Target, small ribosomal subunit protein bS6 from a Nitrospinota bacterium (possibly a single domain): MPKYECVYIVEPEKTEDQVVQITNDLKAFVEKEGGTVEHIEQWGKKKNAYTIGKSRYGYYTLMHYTVTGPTVAKIERNLNLNESVLKFITVNHNPQTLLRPSSEVPSTYGNKEGGGGRY

Starting nanobody: QVQLVESGGGLVQAGGSLRLSCAASGFTDGVLILHWYRQAPGKEREWVAAIFAEGGSTHYADSVKGRFTISRDNAKNTVYLQMNSLKPEDTAVYYCNVYVFPRYGPPRSYWGQGTQVTVSA

Here is the predicted structure of the unmutated complex.
Amino acid sequence: MPKYECVYIVEPEKTEDQVVQITNDLKAFVEKEGGTVEHIEQWGKKKNAYTIGKSRYGYYTLMHYTVTGPTVAKIERNLNLNESVLKFITVNHNPQTLLRPSSEVPSTYGNKEGGGGRY
Amino acid sequence: QVQLVESGGGLVQAGGSLRLSCAASGFTDGVLILHWYRQAPGKEREWVAAIFAEGGSTHYADSVKGRFTISRDNAKNTVYLQMNSLKPEDTAVYYCNVYVFPRYGPPRSYWGQGTQVTVSA
Repeated sequence: MPKYECVYIVEPEKTEDQVVQITNDLKAFVEKEGGTVEHIEQWGKKKNAYTIGKSRYGYYTLMHYTVTGPTVAKIERNLNLNESVLKFITVNHNPQTLLRPSSEVPSTYGNKEGGGGRY
Repeated sequence: QVQLVESGGGLVQAGGSLRLSCAASGFTDGVLILHWYRQAPGKEREWVAAIFAEGGSTHYADSVKGRFTISRDNAKNTVYLQMNSLKPEDTAVYYCNVYVFPRYGPPRSYWGQGTQVTVSA
């Protein structure tokens, strides 16, 4: 099964305990879907270069998980439905990204400059 | 167009040091998180270190804490990985990576092509 890294941003009004609970809930969801959570880094509250949501602050969490490709879409839907999550990105650890120079993730399809599927 | 180019890899004896560079260009606005990853032969790619462009906070994998230092030169848009006390287990292709959370539009990520580090016993 492929490994992915997700970085997500939680609104700054949450307590650190609530941020941990959001992470535990996401971990439980990944496991419910048949995946494995292999690493979590709580990077804490950071000041952003610009406002995300209503503040220039957010809690950043890094999570590594191993799931099938289709399961990533379910995890991302779970994150999208969480009103406390301001933004996130998922990156594939898969070596296929090594076969292309500096590949952009598919989120650049509006530009059509060689962006491809999710990575 | 965003481009990341790694350099500074090479062959070094155990206990030695190397400094990797990642030159970054083509960025616009956004929250930037810059990373080093590595991939040893026959292994999955592994996260090594991260630095936030805003504020400069740093984070490290347990396997490299105390030996590796990630840093950034904002004027040159260059990220460095100072690798000290190198071990044969550090042998890998090292990749620079950046996550961009732009003010508008979806988050994006970009990878470099890698630089080989070989640590001989």

The site was a face of the target's β-sheet, including Glu5, Val7, Ile9, Trp43, Lys46, Tyr60, Lys87, Ile89 and Val91, with loop residues such as Tyr50 and Glu104 alongside. The nanobody's CDR1 and CDR2 lay around target Trp43, and CDR3 crossed target Val7 and Ile89. Both chains are numbered sequentially. All structures and effects on binding were computed predictions, not measurements.

Each mutant was compared with the parent, the best design up to that point. Changed positions are always the nanobody's.

Ile33Val with Phe101Ser was strongly disfavored by the calculation. In CDR1, Ile33 had packed against target Trp43 and Tyr60, whereas valine made no lasting contact. In CDR3, Phe101 had covered target Val7, Ile9, Lys87, Phe88 and Ile89, while serine offered only a hydrogen bond to that lysine. The nanobody shifted, and lost hydrophobic packing at either position could have been responsible.

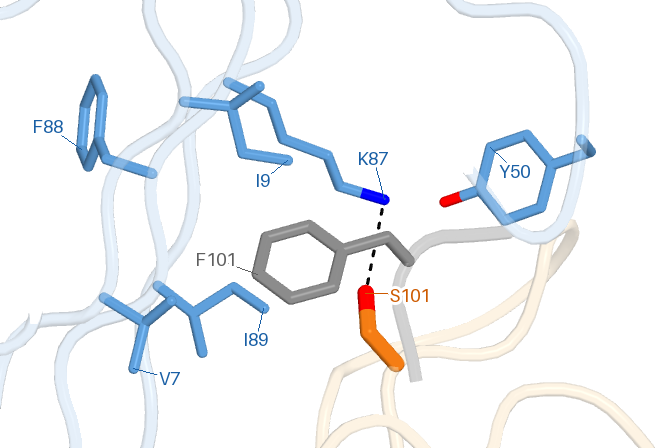
Phe101Ser near target Val7, Ile9 and Ile89, with the old side chain gray, the new one orange and target residues blue. In every panel, a dashed line is a polar contact in that particular model; the discussion ignores those that don't recur across predictions.

Phe52Glu with Pro107Ala was disfavored. In CDR2, glutamate formed a salt bridge with target Lys46 and still touched target Trp43, but lost the phenylalanine's contact with target Tyr60. Nanobody His59 also lost its hydrogen bond to the lysine. In CDR3, alanine lay against target Ile89 as proline had.

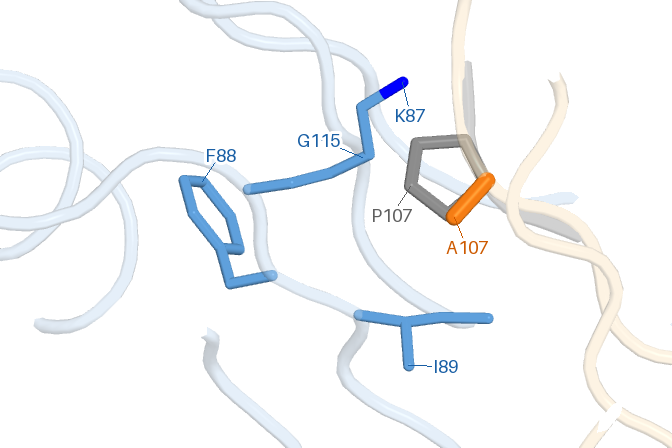
Pro107Ala beside target Lys87, Phe88 and Ile89.

The calculation disfavored Ile33Val paired with Tyr110Asp. Valine again lost hold of target Trp43 and Tyr60, and the pose moved. In CDR3, Tyr110 had rested on target Glu104, but aspartate, which shares that residue's charge, found no stable partner. The two effects could not be separated.

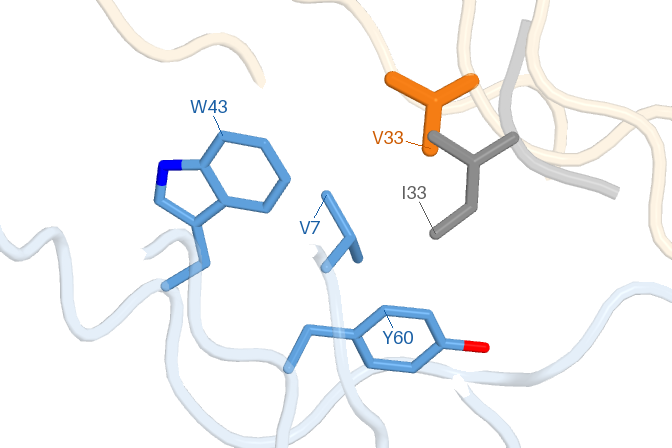
Ile33Val with target Val7, Trp43 and Tyr60.

Ile33Leu was neutral, and the parent stayed. Leucine kept the contact with target Trp43 and exchanged target Tyr60 for Val7. An aliphatic side chain of the same size apparently served as well despite its different branching.

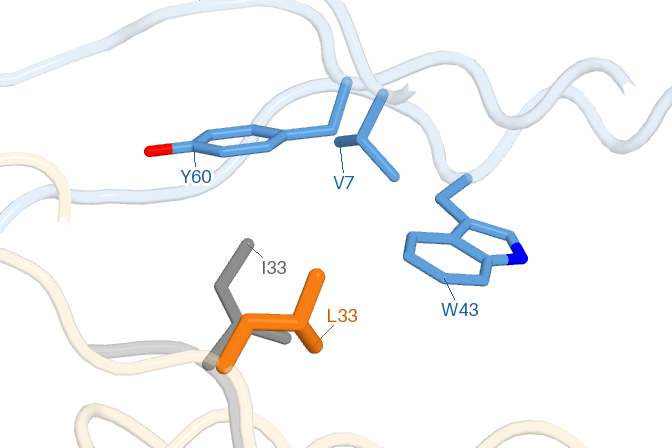
Ile33Leu among target Val7, Trp43 and Tyr60.

Arg108Glu, in CDR3, made little difference to the calculation and was not kept. The arginine's salt bridge with target Glu104 disappeared, glutamate merely grazed target Ile89, and the pose shifted. Tolerance of a charge reversal suggested that this bridge contributed little.

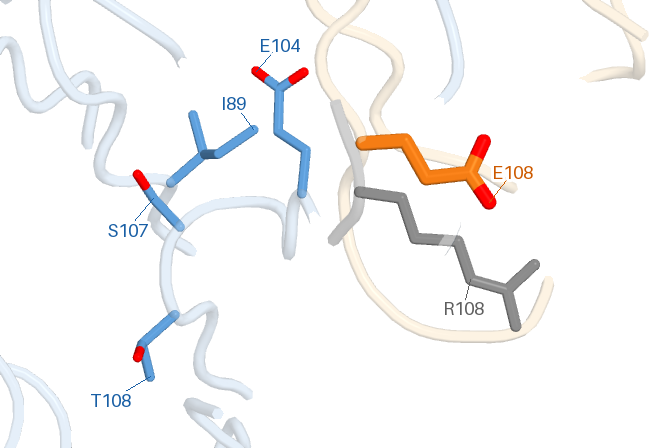
Arg108Glu near target Ile89 and Glu104.

Phe52Asp with Arg108Gln was heavily disfavored. Aspartate paired with target Lys46 but reached neither target Trp43 nor Tyr60, glutamine gave up the bridge to target Glu104, and the nanobody moved. Since losing that bridge had been tolerated before, the missing aromatic ring was the likelier cause, although this was not isolated.

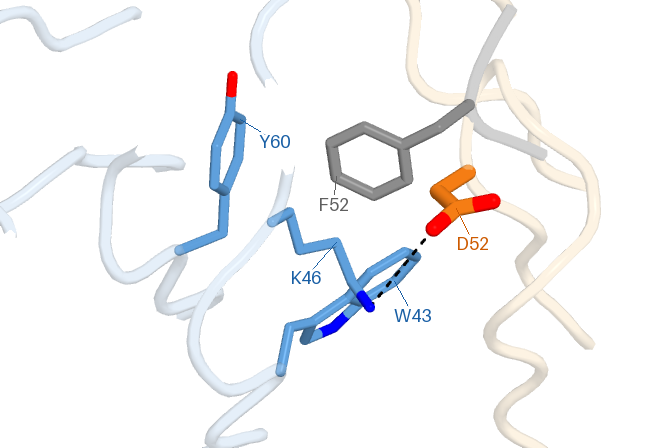
Phe52Asp with target Trp43, Lys46 and Tyr60.

For Pro107Val the calculation was indifferent, leaving the parent in place. Valine packed against target Ile89 as proline had, and nanobody Trp111 gained contacts with target Ser103 and Val105. The proline ring seemed dispensable.

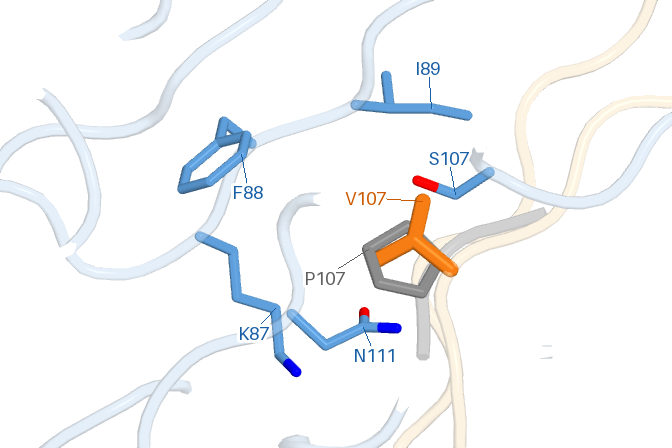
Pro107Val near target Lys87, Phe88 and Ile89.

Tyr104Ser with Pro107Gly was favored by the calculation and became the parent. Tyr104, in CDR3, had had no consistent partner, and serine only brushed target Asn111 and Glu113. Glycine retained just a glancing contact with target Ile89. These contacts did not explain the gain, though smaller residues may have let the loop settle more easily.

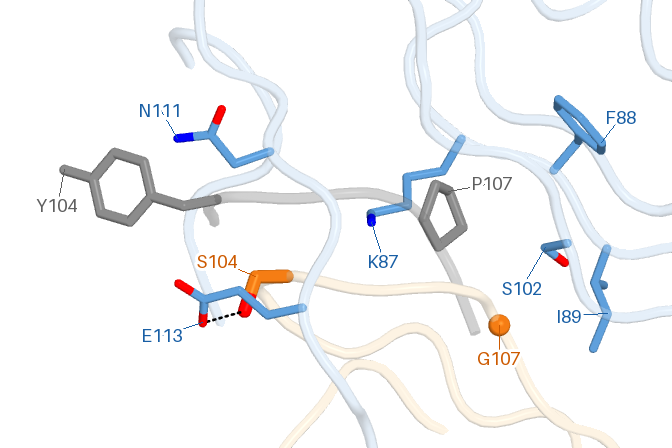
Tyr104Ser and Pro107Gly near target Lys87, Ile89, Asn111 and Glu113.

Ser57Tyr with the reversion Ser104Tyr was disfavored. In CDR2, Ser57 had hydrogen-bonded to target Lys46, whereas tyrosine only leaned against it. The restored Tyr104 made slight contact with target Lys87 and Glu113. Either the lost hydrogen bond or the added loop bulk could have mattered.

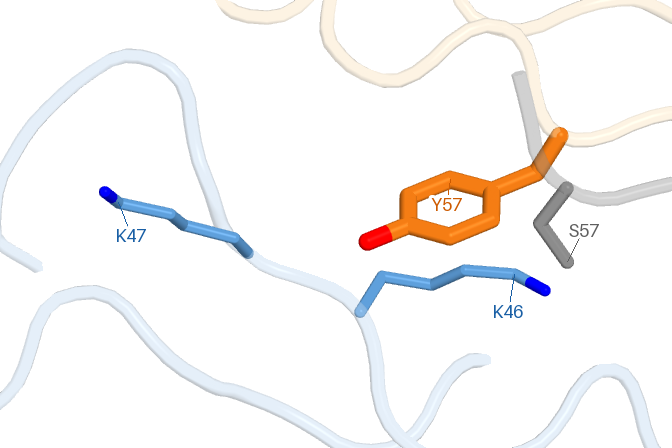
Ser57Tyr beside target Lys46 and Lys47.

The calculation also disfavored Phe101Tyr. Tyrosine kept the phenylalanine's packing partners and added a hydrogen bond to the backbone of target Val7. That bond may not have repaid the cost of placing a hydroxyl in largely nonpolar surroundings.

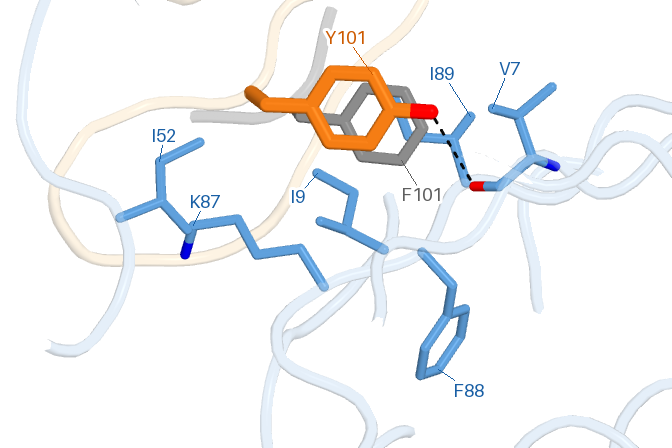
Phe101Tyr among target Val7, Ile9, Lys87 and Ile89.

Ser109Met, in CDR3, was disfavored. Methionine packed on target Val91 just as serine had, while nanobody Tyr99 lost contact with target Ile89. The longer side chain perhaps disturbed neighboring packing without finding a new partner.

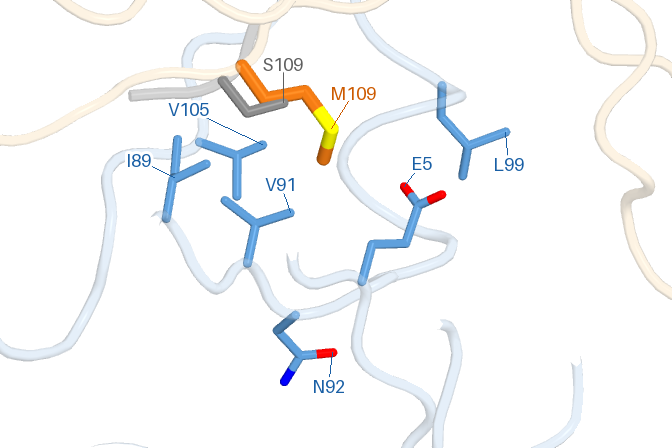
Ser109Met near target Ile89 and Val91.

Asp29Asn with Ile33Val was strongly disfavored. In CDR1, Asp29 had touched target Tyr50, but asparagine did not hold that contact, and valine once more fell away from target Trp43 and Tyr60. The pose shifted, and nanobody Ala50 also left the tryptophan. Every mutant containing Val33 had been disfavored, though always with a second change.

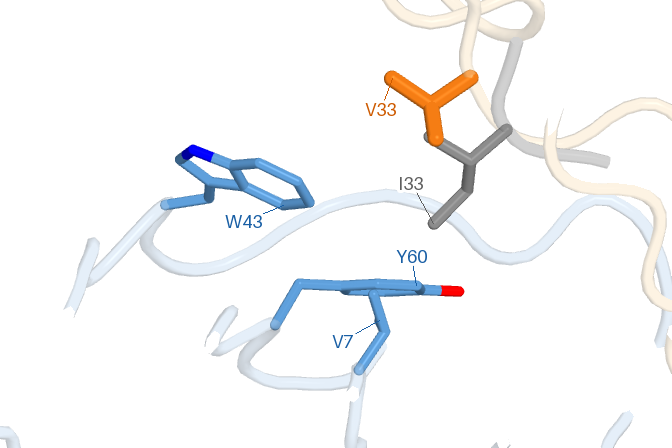
Ile33Val facing target Val7, Trp43 and Tyr60.

Gly105Arg, in CDR3, was disfavored by the calculation. Glycine had lain lightly against target Lys87, Asn111 and Glu113. Arginine only skimmed the lysine and formed no salt bridge with the glutamate. Unpaired positive charge or lost backbone freedom might have accounted for the result.

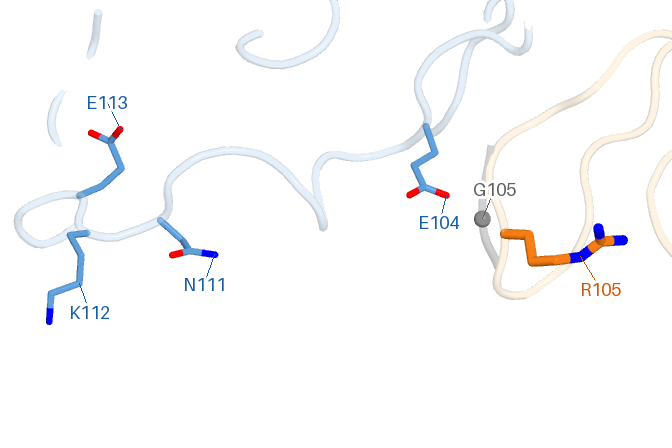
Gly105Arg near target Asn111, Lys112 and Glu113.

Phe52Trp was disfavored as well. Tryptophan met target Trp43, Lys46 and Tyr60 just as phenylalanine had, so the contacts gave no explanation. The larger ring may simply have fitted less well.

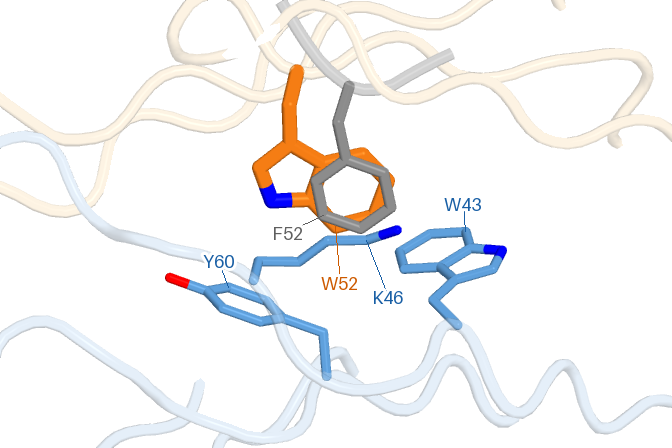
Phe52Trp against target Trp43, Lys46 and Tyr60.

The calculation strongly disfavored Ile33Ala. Alanine lost the isoleucine's packing against target Trp43 and Tyr60, and nanobody Trp47 and Ala50 came away from the tryptophan too. This lone change, together with the tolerated leucine, suggested that a large aliphatic residue here held the surrounding hydrophobic cluster together.

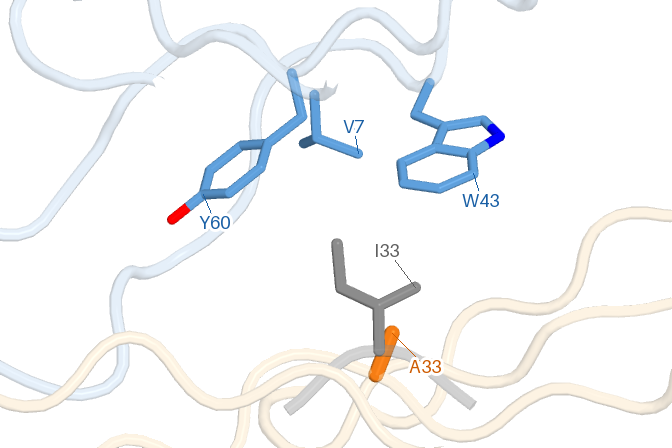
Ile33Ala with target Val7, Trp43 and Tyr60.

Tyr99Leu, in CDR3, was favored and was carried forward as the parent. Tyrosine had hydrogen-bonded to target Glu5 and packed on that residue and on target Val7, Ile89 and Val91. Leucine gave up the hydrogen bond and concentrated on Val7 and Ile89. A compact nonpolar side chain probably suited this aliphatic patch better.

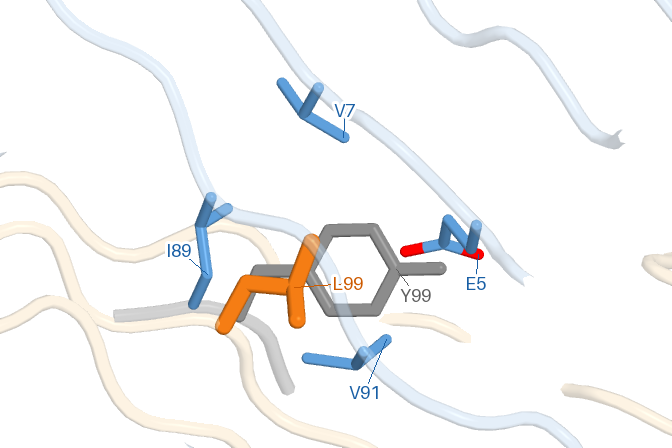
Tyr99Leu among target Glu5, Val7, Ile89 and Val91.

Phe101Met was favored by the calculation and joined the parent. Methionine kept target Ile9, Lys87 and Ile89, released target Val7 and Phe88, and added packing against target Tyr50. As the pose shifted, nanobody Arg103 gained a backbone hydrogen bond with target Lys87, while nanobody Val31 lost contacts. A flexible side chain that remained hydrophobic may have allowed a better seating.

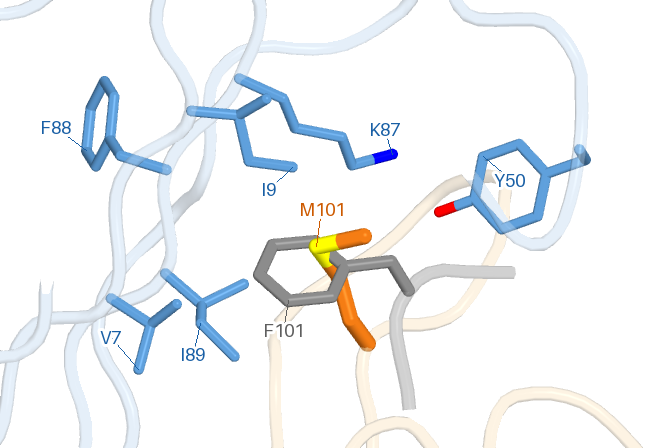
Phe101Met among target Ile9, Tyr50, Lys87 and Ile89.

Ala50Leu, in CDR2, was disfavored. Both residues packed on target Trp43, but with leucine the nanobody shifted. Its His35 left the tryptophan, its Tyr37 lost a hydrogen bond to target His64, and its Trp47 lost target His39. The extra bulk seemed to wedge the surfaces apart.

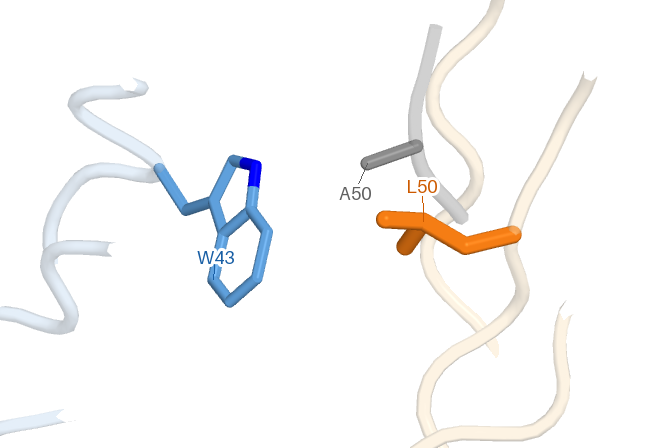
Ala50Leu against target Trp43.

The best design carried Tyr99Leu, Phe101Met, Tyr104Ser and Pro107Gly, all in CDR3. The calculation strongly favored it over the start, and its interface was predicted with confidence.

Final nanobody: QVQLVESGGGLVQAGGSLRLSCAASGFTDGVLILHWYRQAPGKEREWVAAIFAEGGSTHYADSVKGRFTISRDNAKNTVYLQMNSLKPEDTAVYYCNVLVMPRSGPGRSYWGQGTQVTVSA

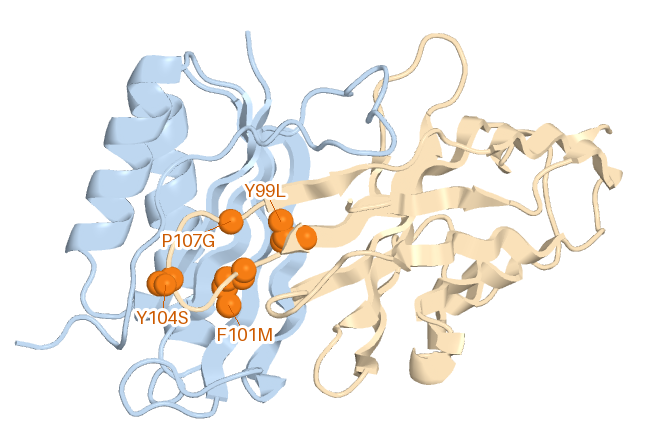
The final complex, with the target pale blue, the nanobody pale orange and side chains differing from the start as orange spheres.

Overall, the predictions favored close nonpolar packing on two patches of the target. Around target Trp43 and Tyr60, they favored isoleucine or leucine at nanobody position 33, phenylalanine at 52 and a small alanine at 50, supported by Trp47. Nanobody Ser57 and His59 supplied hydrogen bonds to nearby target Lys46. Over target Val7, Ile9 and Ile89, they favored leucine at 99 and methionine at 101 over aromatic rings, with the CDR3 backbone hydrogen-bonded to target Tyr50 and Lys87.

Further along CDR3, the predictions favored small residues: Ser104 and Gly107 as a pair, Gly105 and Ser109. The salt bridge from nanobody Arg108 to target Glu104 appeared optional. They argued against shrinking position 33, enlarging 50, 52, 105 or 109, and placing a hydroxyl at 101. Mutants with an acid at 52 were disfavored too, and a new salt bridge or hydrogen bond was no assurance of better predicted binding.